Biochemist: How does a small helical binder grip a surface where greasy leucine and phenylalanine side chains lie among lysines, arginines and a histidine? That is the problem posed by this putative single-stranded DNA binding protein from Caulacanthus.

The target sequence is: MNVFIVTCKIISQPRLLRYKKKPLTTVIVLLYNNKTDKPLYHVTASARGKLGAELFHLYKQGDLVIVEGTIEIKKEKIYLNSSYPKNVKTINLKIITIHPTHHILEFKT

The starting minibinder is: DERLERIERRARRAARALKRRGVRDLREIAVEVLYGLLEREEEDVSQEEAREIQRIAERIAEEVLREQ

Predicted starting complex, target first:
Amino acid sequence: MNVFIVTCKIISQPRLLRYKKKPLTTVIVLLYNNKTDKPLYHVTASARGKLGAELFHLYKQGDLVIVEGTIEIKKEKIYLNSSYPKNVKTINLKIITIHPTHHILEFKT
Amino acid sequence: DERLERIERRARRAARALKRRGVRDLREIAVEVLYGLLEREEEDVSQEEAREIQRIAERIAEEVLREQ
């Protein structure tokens, strides 16, 4: 299990869904590449349960956040202009914890 | 109507329980109340309904925190 701590920017409105009858909130985030000085990746991030409610209520598009999470690769079937489905891999960041960066400023030393 | 009253009663009970336990942060109470409300909904809620439930949770949390 690969756990990552990353700074990312929320670039979509949080959307509330359900997963096994529990709240699931998704956002699209912009990840920063530490090997370059520019953000390179748009990734769907998700939070389940109480954390999902937190993401839905306390965060919005434009927020800069620190996320601890795991990367999941999901296989999805897509019917394009063909009778045969194609498997597409998508990357999902499963959020374990989330923190706004402005909390750091509130504890200024 | 009856559903709205039930939602608000559950929200107030949850918020008051948190306050009795010493929780005083509006954001923390609102999130906990929202989670409890969403968990009890049997059907999928639309984004509009979810935002309405969110507004109820925040309003109730504010009201409970102002109680003496």
């Amino acid at each position: 299990m690969n756990v990552f701590i990353v700074t990312c920017k929320i670039i979509s409105q949080p959307r509330l869904l359900r997963y096994k009858k529990k709240p699931l909130t998704t956002v699209i985030v912009l990840l920063y590449n530490n090997k370059t000085d520019k953000p390179l990746y748009h990734v769907t991030a998700s939070a389940r349960g109480k954390l999902g409610a937190e993401l839905f209520h306390l965060y919005k598009q434009g927020d800069l956040v620190i996320v601890e999470g795991t990367i999941e690769i999901k296989k999805e079937k897509i019917y394009l202009n063909s009778s045969y489905p194609k498997n597409v891999k998508t990357i999902n960041l499963k959020i374990i914890t989330i923190h706004p960066t402005h909390h750091i400023l509130e504890f200024k030393t | 109507d009856e559903r709205l009253e039930r939602i608000e009663r559950r929200a107030r009970r949850a918020a008051r329980a948190l306050k009795r336990r010493g929780v005083r942060d509006l954001r923390e109470i609102a999130v906990e109340v929202l989670y409890g409300l969403l968990e009890r909904e049997e059907e999928d809620v639309s984004q509009e309904e979810a935002r309405e439930i969110q507004r109820i949770a925040e309003r109730i949390a504010e009201e409970v925190l102002r109680e003496q």

Structural biologist: It has to cover the nonpolar patches while satisfying the polar groups around them. Every structure and outcome here is computed, not measured in an assay.

Biochemist: The binder's Glu41, in a loop, grazes target Arg18. Its Arg51, on helix 3, lies against target Phe56 and hydrogen-bonds to the Pro14 and Phe56 backbones. Do Glu41Trp and Arg51Tyr together do anything to binding?

Structural biologist: Yes, they are predicted to weaken it. Trp41 still only grazes Arg18. Tyr51 keeps the Phe56 packing but loses the hydrogen bonds, perhaps because it cannot replace arginine's flexible reach to backbone carbonyls.

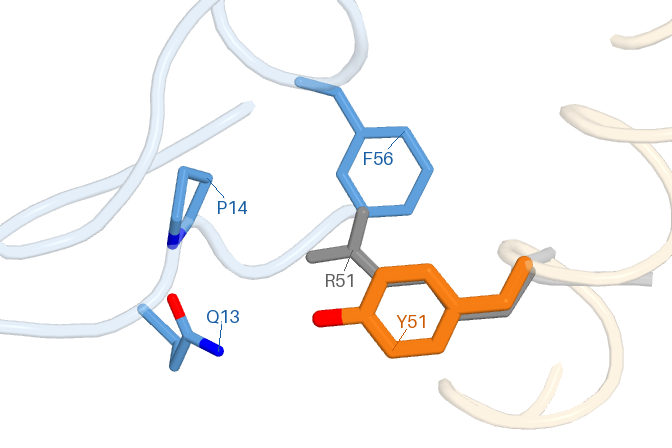
Arg51Tyr near target Gln13, Pro14 and Phe56, with the old side chain gray, the new one orange and target residues blue. Only one of the repeated predictions is pictured each time, with dashes for its possible hydrogen bonds; the discussion ignores those that don't recur across predictions.

Biochemist: Binder Arg27, on helix 2, rests on target Leu58, and Ala50, on helix 3, sits against target Leu16 and Phe56. Is Arg27Ala with Ala50Gln likely to hurt?

Structural biologist: Yes, badly: the prediction no longer settles on a reliable pose. Glutamine may crowd alanine's niche, or the Leu58 contact may be missed.

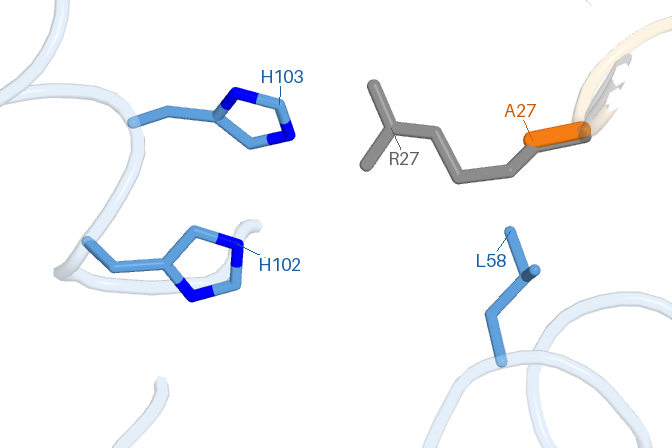
Arg27Ala overlaid on the parent's pose, near target Leu58, His102 and His103.

Biochemist: Binder Leu38, on helix 2, contacts target Leu16 and makes a backbone hydrogen bond to Arg18. Glu58, on helix 3, leans on target His57. Is the effect of Leu38Arg plus Glu58Tyr positive, negative or null?

Structural biologist: Strongly negative in the prediction, with no dependable placement. A positive charge between Leu16 and Arg18 seems unsuitable, though the tyrosine could contribute.

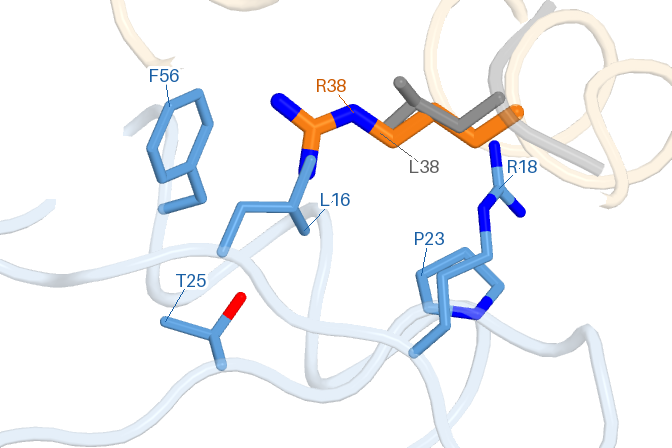
Leu38Arg overlaid on the parent's pose, near target Leu16, Arg18 and Pro23.

Biochemist: The binder's loop residue Asp44 brushes target Arg18. Does binding rise with Asp44Arg and Glu58Asp, which shortens the side chain on His57?

Structural biologist: No, predicted binding stays about flat. Arg44 finds no steady partner, while Asp58 hydrogen-bonds to His57. Other contacts come and go, possibly cancelling out. The starting design remains the parent.

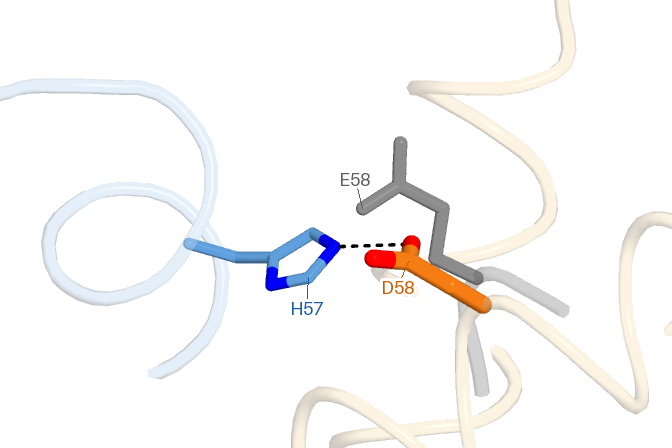
Glu58Asp beside target His57.

Biochemist: Back to binder Arg27, on target Leu58, and Ala50, on Leu16 and Phe56. Any benefit from Arg27Lys with Ala50Met?

Structural biologist: None; the pair is a large predicted liability, and the pose becomes uncertain. Lysine is a conservative substitution, so I suspect methionine is too bulky, although neither is tested alone.

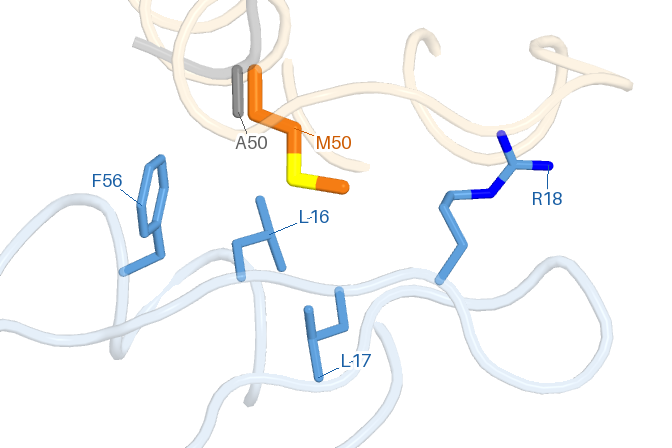
Ala50Met near target Leu16, Leu17, Arg18 and Phe56.

Biochemist: How is the favourability of binding affected by Leu38His and Val45Ile? Both binder residues meet target Leu16, the leucine closely and the loop valine faintly.

Structural biologist: The computed favourability drops sharply. His38 keeps the Arg18 backbone bond and reaches Pro23 and His57, but leaves Leu16. Ile45 remains peripheral, and binder Val31 loses Ala53 and His57. New polar contacts apparently cannot repay lost nonpolar packing.

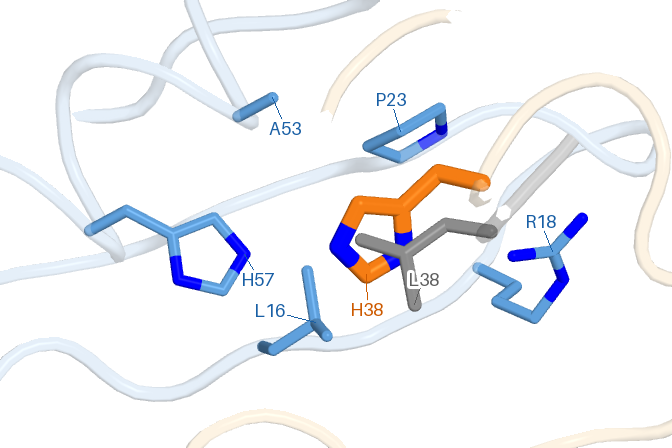
Leu38His among target Leu16, Arg18, Pro23 and His57.

Biochemist: Binder Glu39, on helix 2, forms a salt bridge with target Lys22, and Glu41 skims Arg18. Do Glu39Trp and Glu41Met change anything?

Structural biologist: Yes, modelled binding is much weaker. Met41 gains a backbone hydrogen bond to Arg18, but Trp39 has no stable contact. Removing acids beside this basic patch is a plausible cost.

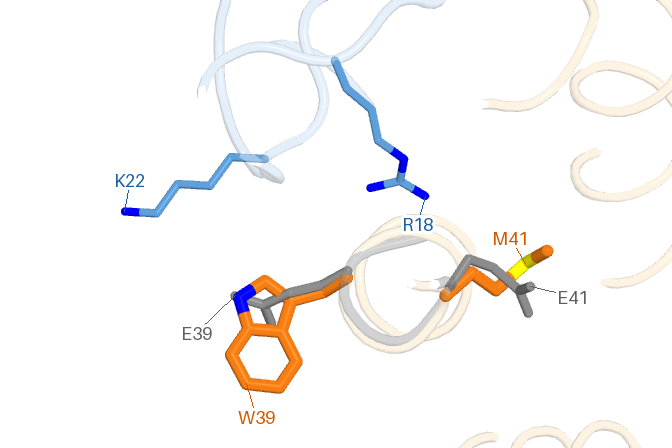
Glu39Trp and Glu41Met near target Arg18 and Lys22.

Biochemist: On helix 3, binder Gln47 lies against target Arg15 and Leu16 and bonds to the Leu16 backbone. Arg51 bonds to the Pro14 and Phe56 backbones. Would Gln47Ile with Arg51Asp hurt?

Structural biologist: Yes, it is expected to hurt severely, and no convincing pose emerges. Isoleucine's side chain cannot hydrogen-bond and aspartate cannot donate to carbonyls, so the target backbone probably goes unsatisfied.

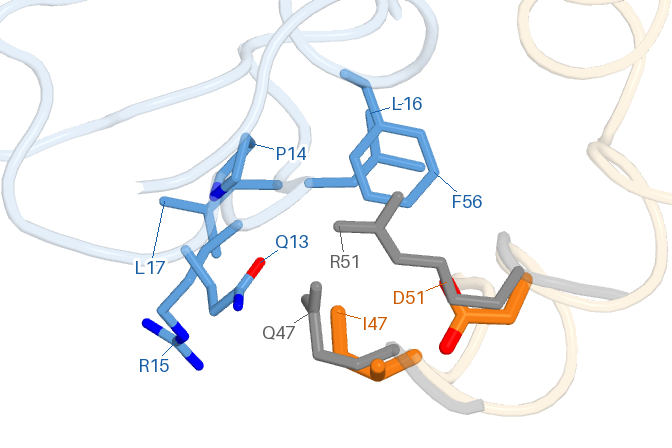
Gln47Ile and Arg51Asp overlaid on the parent's pose, near target Pro14, Arg15, Leu16 and Phe56.

Biochemist: Positive, negative or null for Glu39Arg with Gln47Leu, at the binder's links to Lys22 and the Leu16 backbone?

Structural biologist: Heavily negative by prediction, with the binder's position unresolved. Arginine would face a like charge, and leucine lacks glutamine's amide. Either could be responsible.

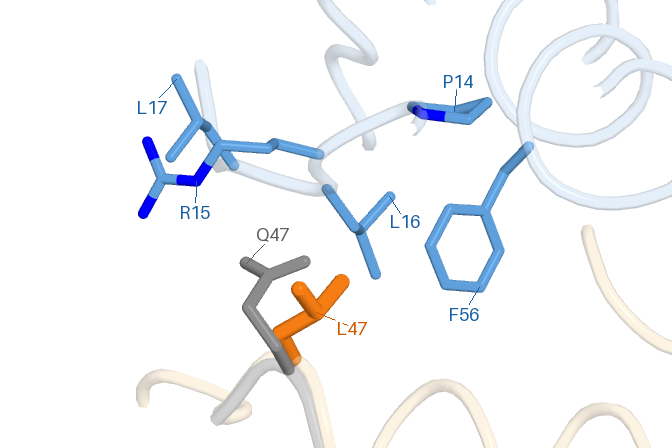
Gln47Leu overlaid on the parent's pose, near target Arg15, Leu16 and Phe56.

Biochemist: Binder Glu32, on helix 2, lies along target Lys50 and forms a salt bridge with it. Glu41 is at the fringe of Arg18. Does binding rise after Glu32Tyr and Glu41Phe?

Structural biologist: No, it is predicted to fall steeply, leaving no trustworthy pose. Aromatic rings presumably substitute poorly for acids beside these positive charges.

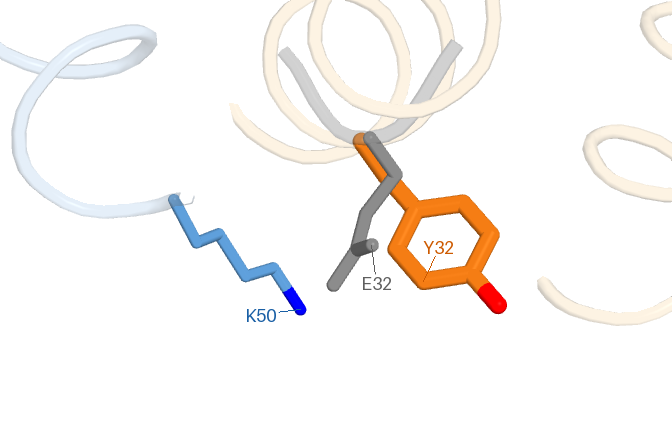
Glu32Tyr beside target Lys50.

Biochemist: Binder Val31, on helix 2, nestles among Ala53, Glu54, His57 and Leu58 of the target helix. Any benefit from Val31Ala together with Arg51Gln, at the Pro14 and Phe56 contact?

Structural biologist: None. The predicted harm is large, and the complex is poorly defined. Alanine may leave a cavity, and glutamine may fall short of the backbone.

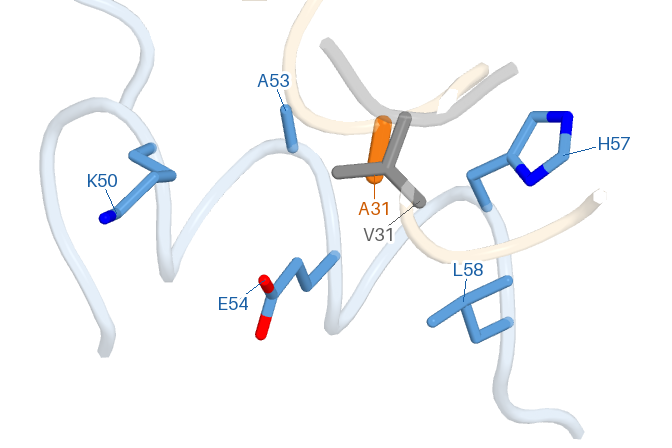
Val31Ala near target Ala53, Glu54, His57 and Leu58.

Biochemist: Binder Glu8, on helix 1, has no steady target contact, while Glu58 leans on His57. How do Glu8Val and Glu58Gly affect favourability?

Structural biologist: It goes up in the prediction, and this mutant becomes the parent. Val8 makes no lasting contact and Gly58 hardly reaches His57, so their contacts don't explain the gain. In this parent, Leu38 also meets target Pro23, and Glu41 makes a backbone hydrogen bond to Arg18.

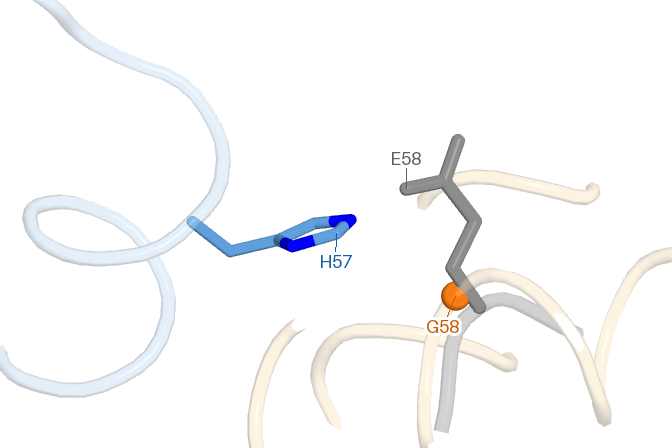
Glu58Gly beside target His57.

Biochemist: Binder Glu39 still pairs with Lys22, and Ala50 sits on Leu16 and Phe56. Do Glu39Met and Ala50Ser do anything?

Structural biologist: Yes, they weaken predicted binding. Met39 exchanges the salt bridge for packing against Lys22 and Pro23. Ser50 keeps alanine's contacts but brings a hydroxyl to a greasy spot. Both could cost something.

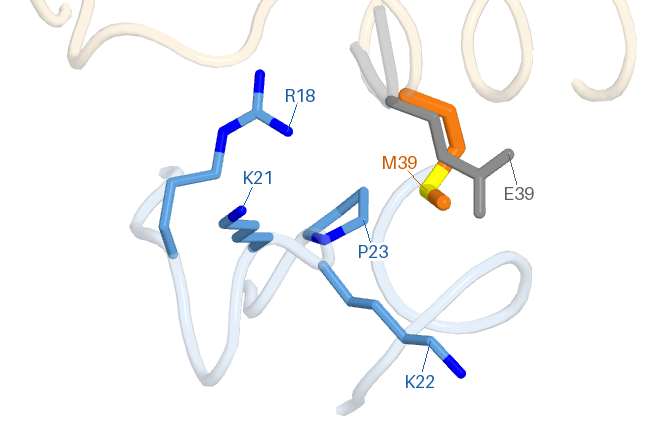
Glu39Met near target Lys21, Lys22 and Pro23.

Biochemist: Is Leu38Val with Glu39Gly likely to hurt, at the binder's contacts with Leu16, Pro23, Arg18 and Lys22?

Structural biologist: Yes, the prediction is worse. Val38 retains Leu16 and Pro23 but loses the Arg18 backbone bond, while binder Glu43 gains one. Gly39 merely brushes Lys21. The missing salt bridge may again matter.

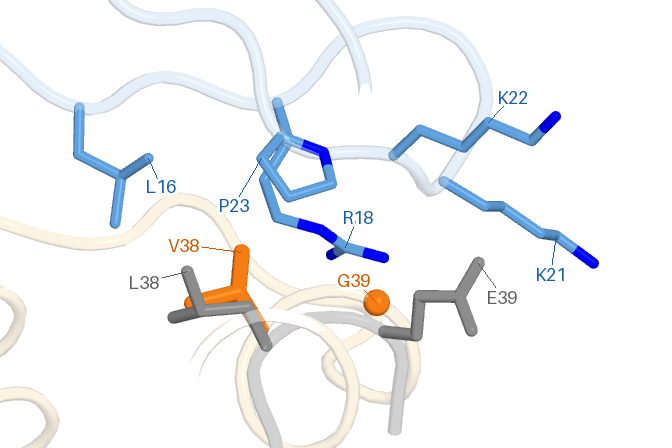
Leu38Val and Glu39Gly near target Leu16, Arg18, Lys22 and Pro23.

Biochemist: Binder Gln54, on helix 3, contacts target Phe56 and His57, hydrogen-bonding to the latter. Glu41 has its Arg18 backbone bond. Is Glu41Met with Gln54Arg positive, negative or null?

Structural biologist: Negative, as modelled. Met41 loses that bond. Arg54 trades the His57 bond for one to the Phe56 backbone, while Arg51 loses its hold on Pro14 and Phe56. The long newcomer may displace its neighbour.

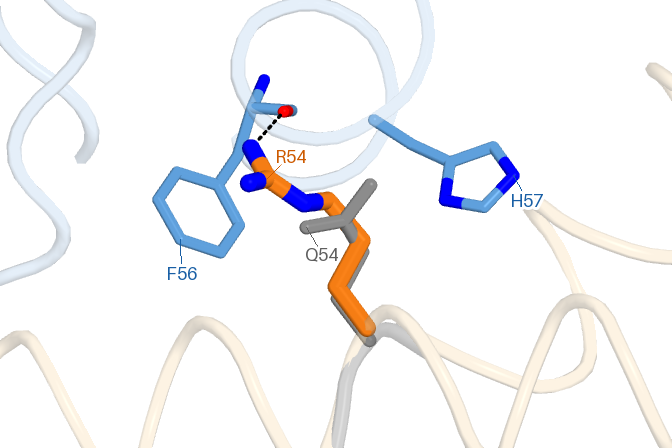
Gln54Arg beside target Phe56 and His57.

Biochemist: Does binding rise after Asp44Glu and Gln54Ser, where the binder brushes Arg18 and meets Phe56 and His57?

Structural biologist: Yes, it is predicted to rise, and both substitutions are kept. Glu44 stays marginal. Ser54 retains Phe56 packing and a His57 hydrogen bond, and adds a backbone bond to that histidine. A short polar side chain may allow a closer approach, though its contribution isn't isolated.

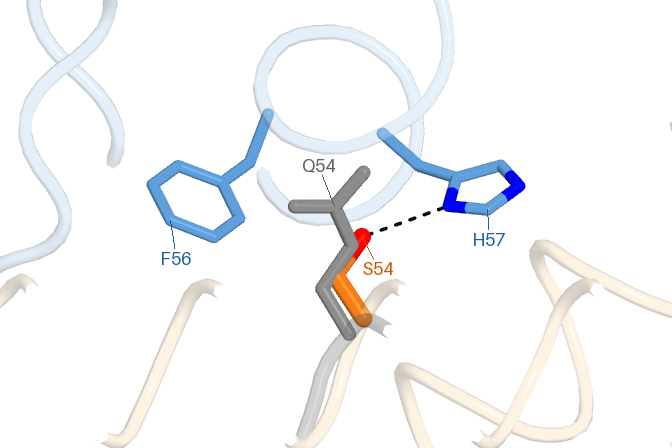
Gln54Ser beside target Phe56 and His57.

Biochemist: Which design is best overall?

Structural biologist: That last mutant, carrying Glu8Val, Asp44Glu, Gln54Ser and Glu58Gly. It is predicted to bind far better than the start, with a confidently modelled interface.

Its sequence is: DERLERIVRRARRAARALKRRGVRDLREIAVEVLYGLLEREEEEVSQEEAREISRIAGRIAEEVLREQ

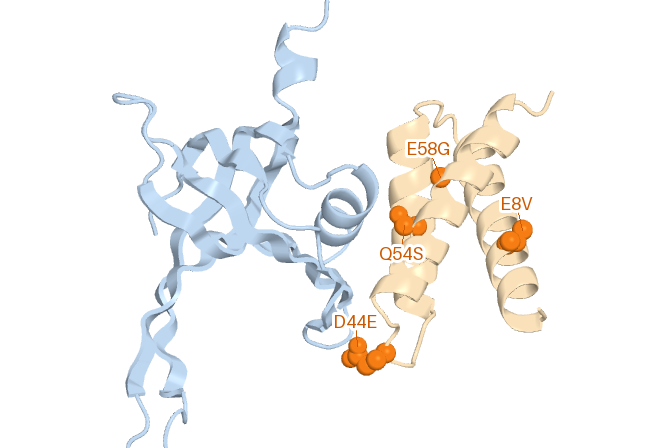
The final complex, target pale blue and binder pale orange, with side chains that differ from the start as orange spheres.

Biochemist: So what does this target want from a binder?

Structural biologist: Substitutions come in pairs, so individual preferences are inferences. The predictions favor a closely fitted nonpolar centre on binder helices 2 and 3: Val31 against the target helix, Leu38 on Leu16 and Pro23, and little Ala50 on Leu16 and Phe56. Arg27, Ala30, Leu34 and Tyr35 complete the packing.

Around that centre, they favor acids at binder positions 32 and 39 for target Lys50 and Lys22, Gln47 and Arg51 for hydrogen bonds to the target backbone, and small residues at 54 and 58 near His57. They argue against bulk at 50, shrinking 31, putting charged or polar groups at 38, and giving up the salt bridges or backbone bonds.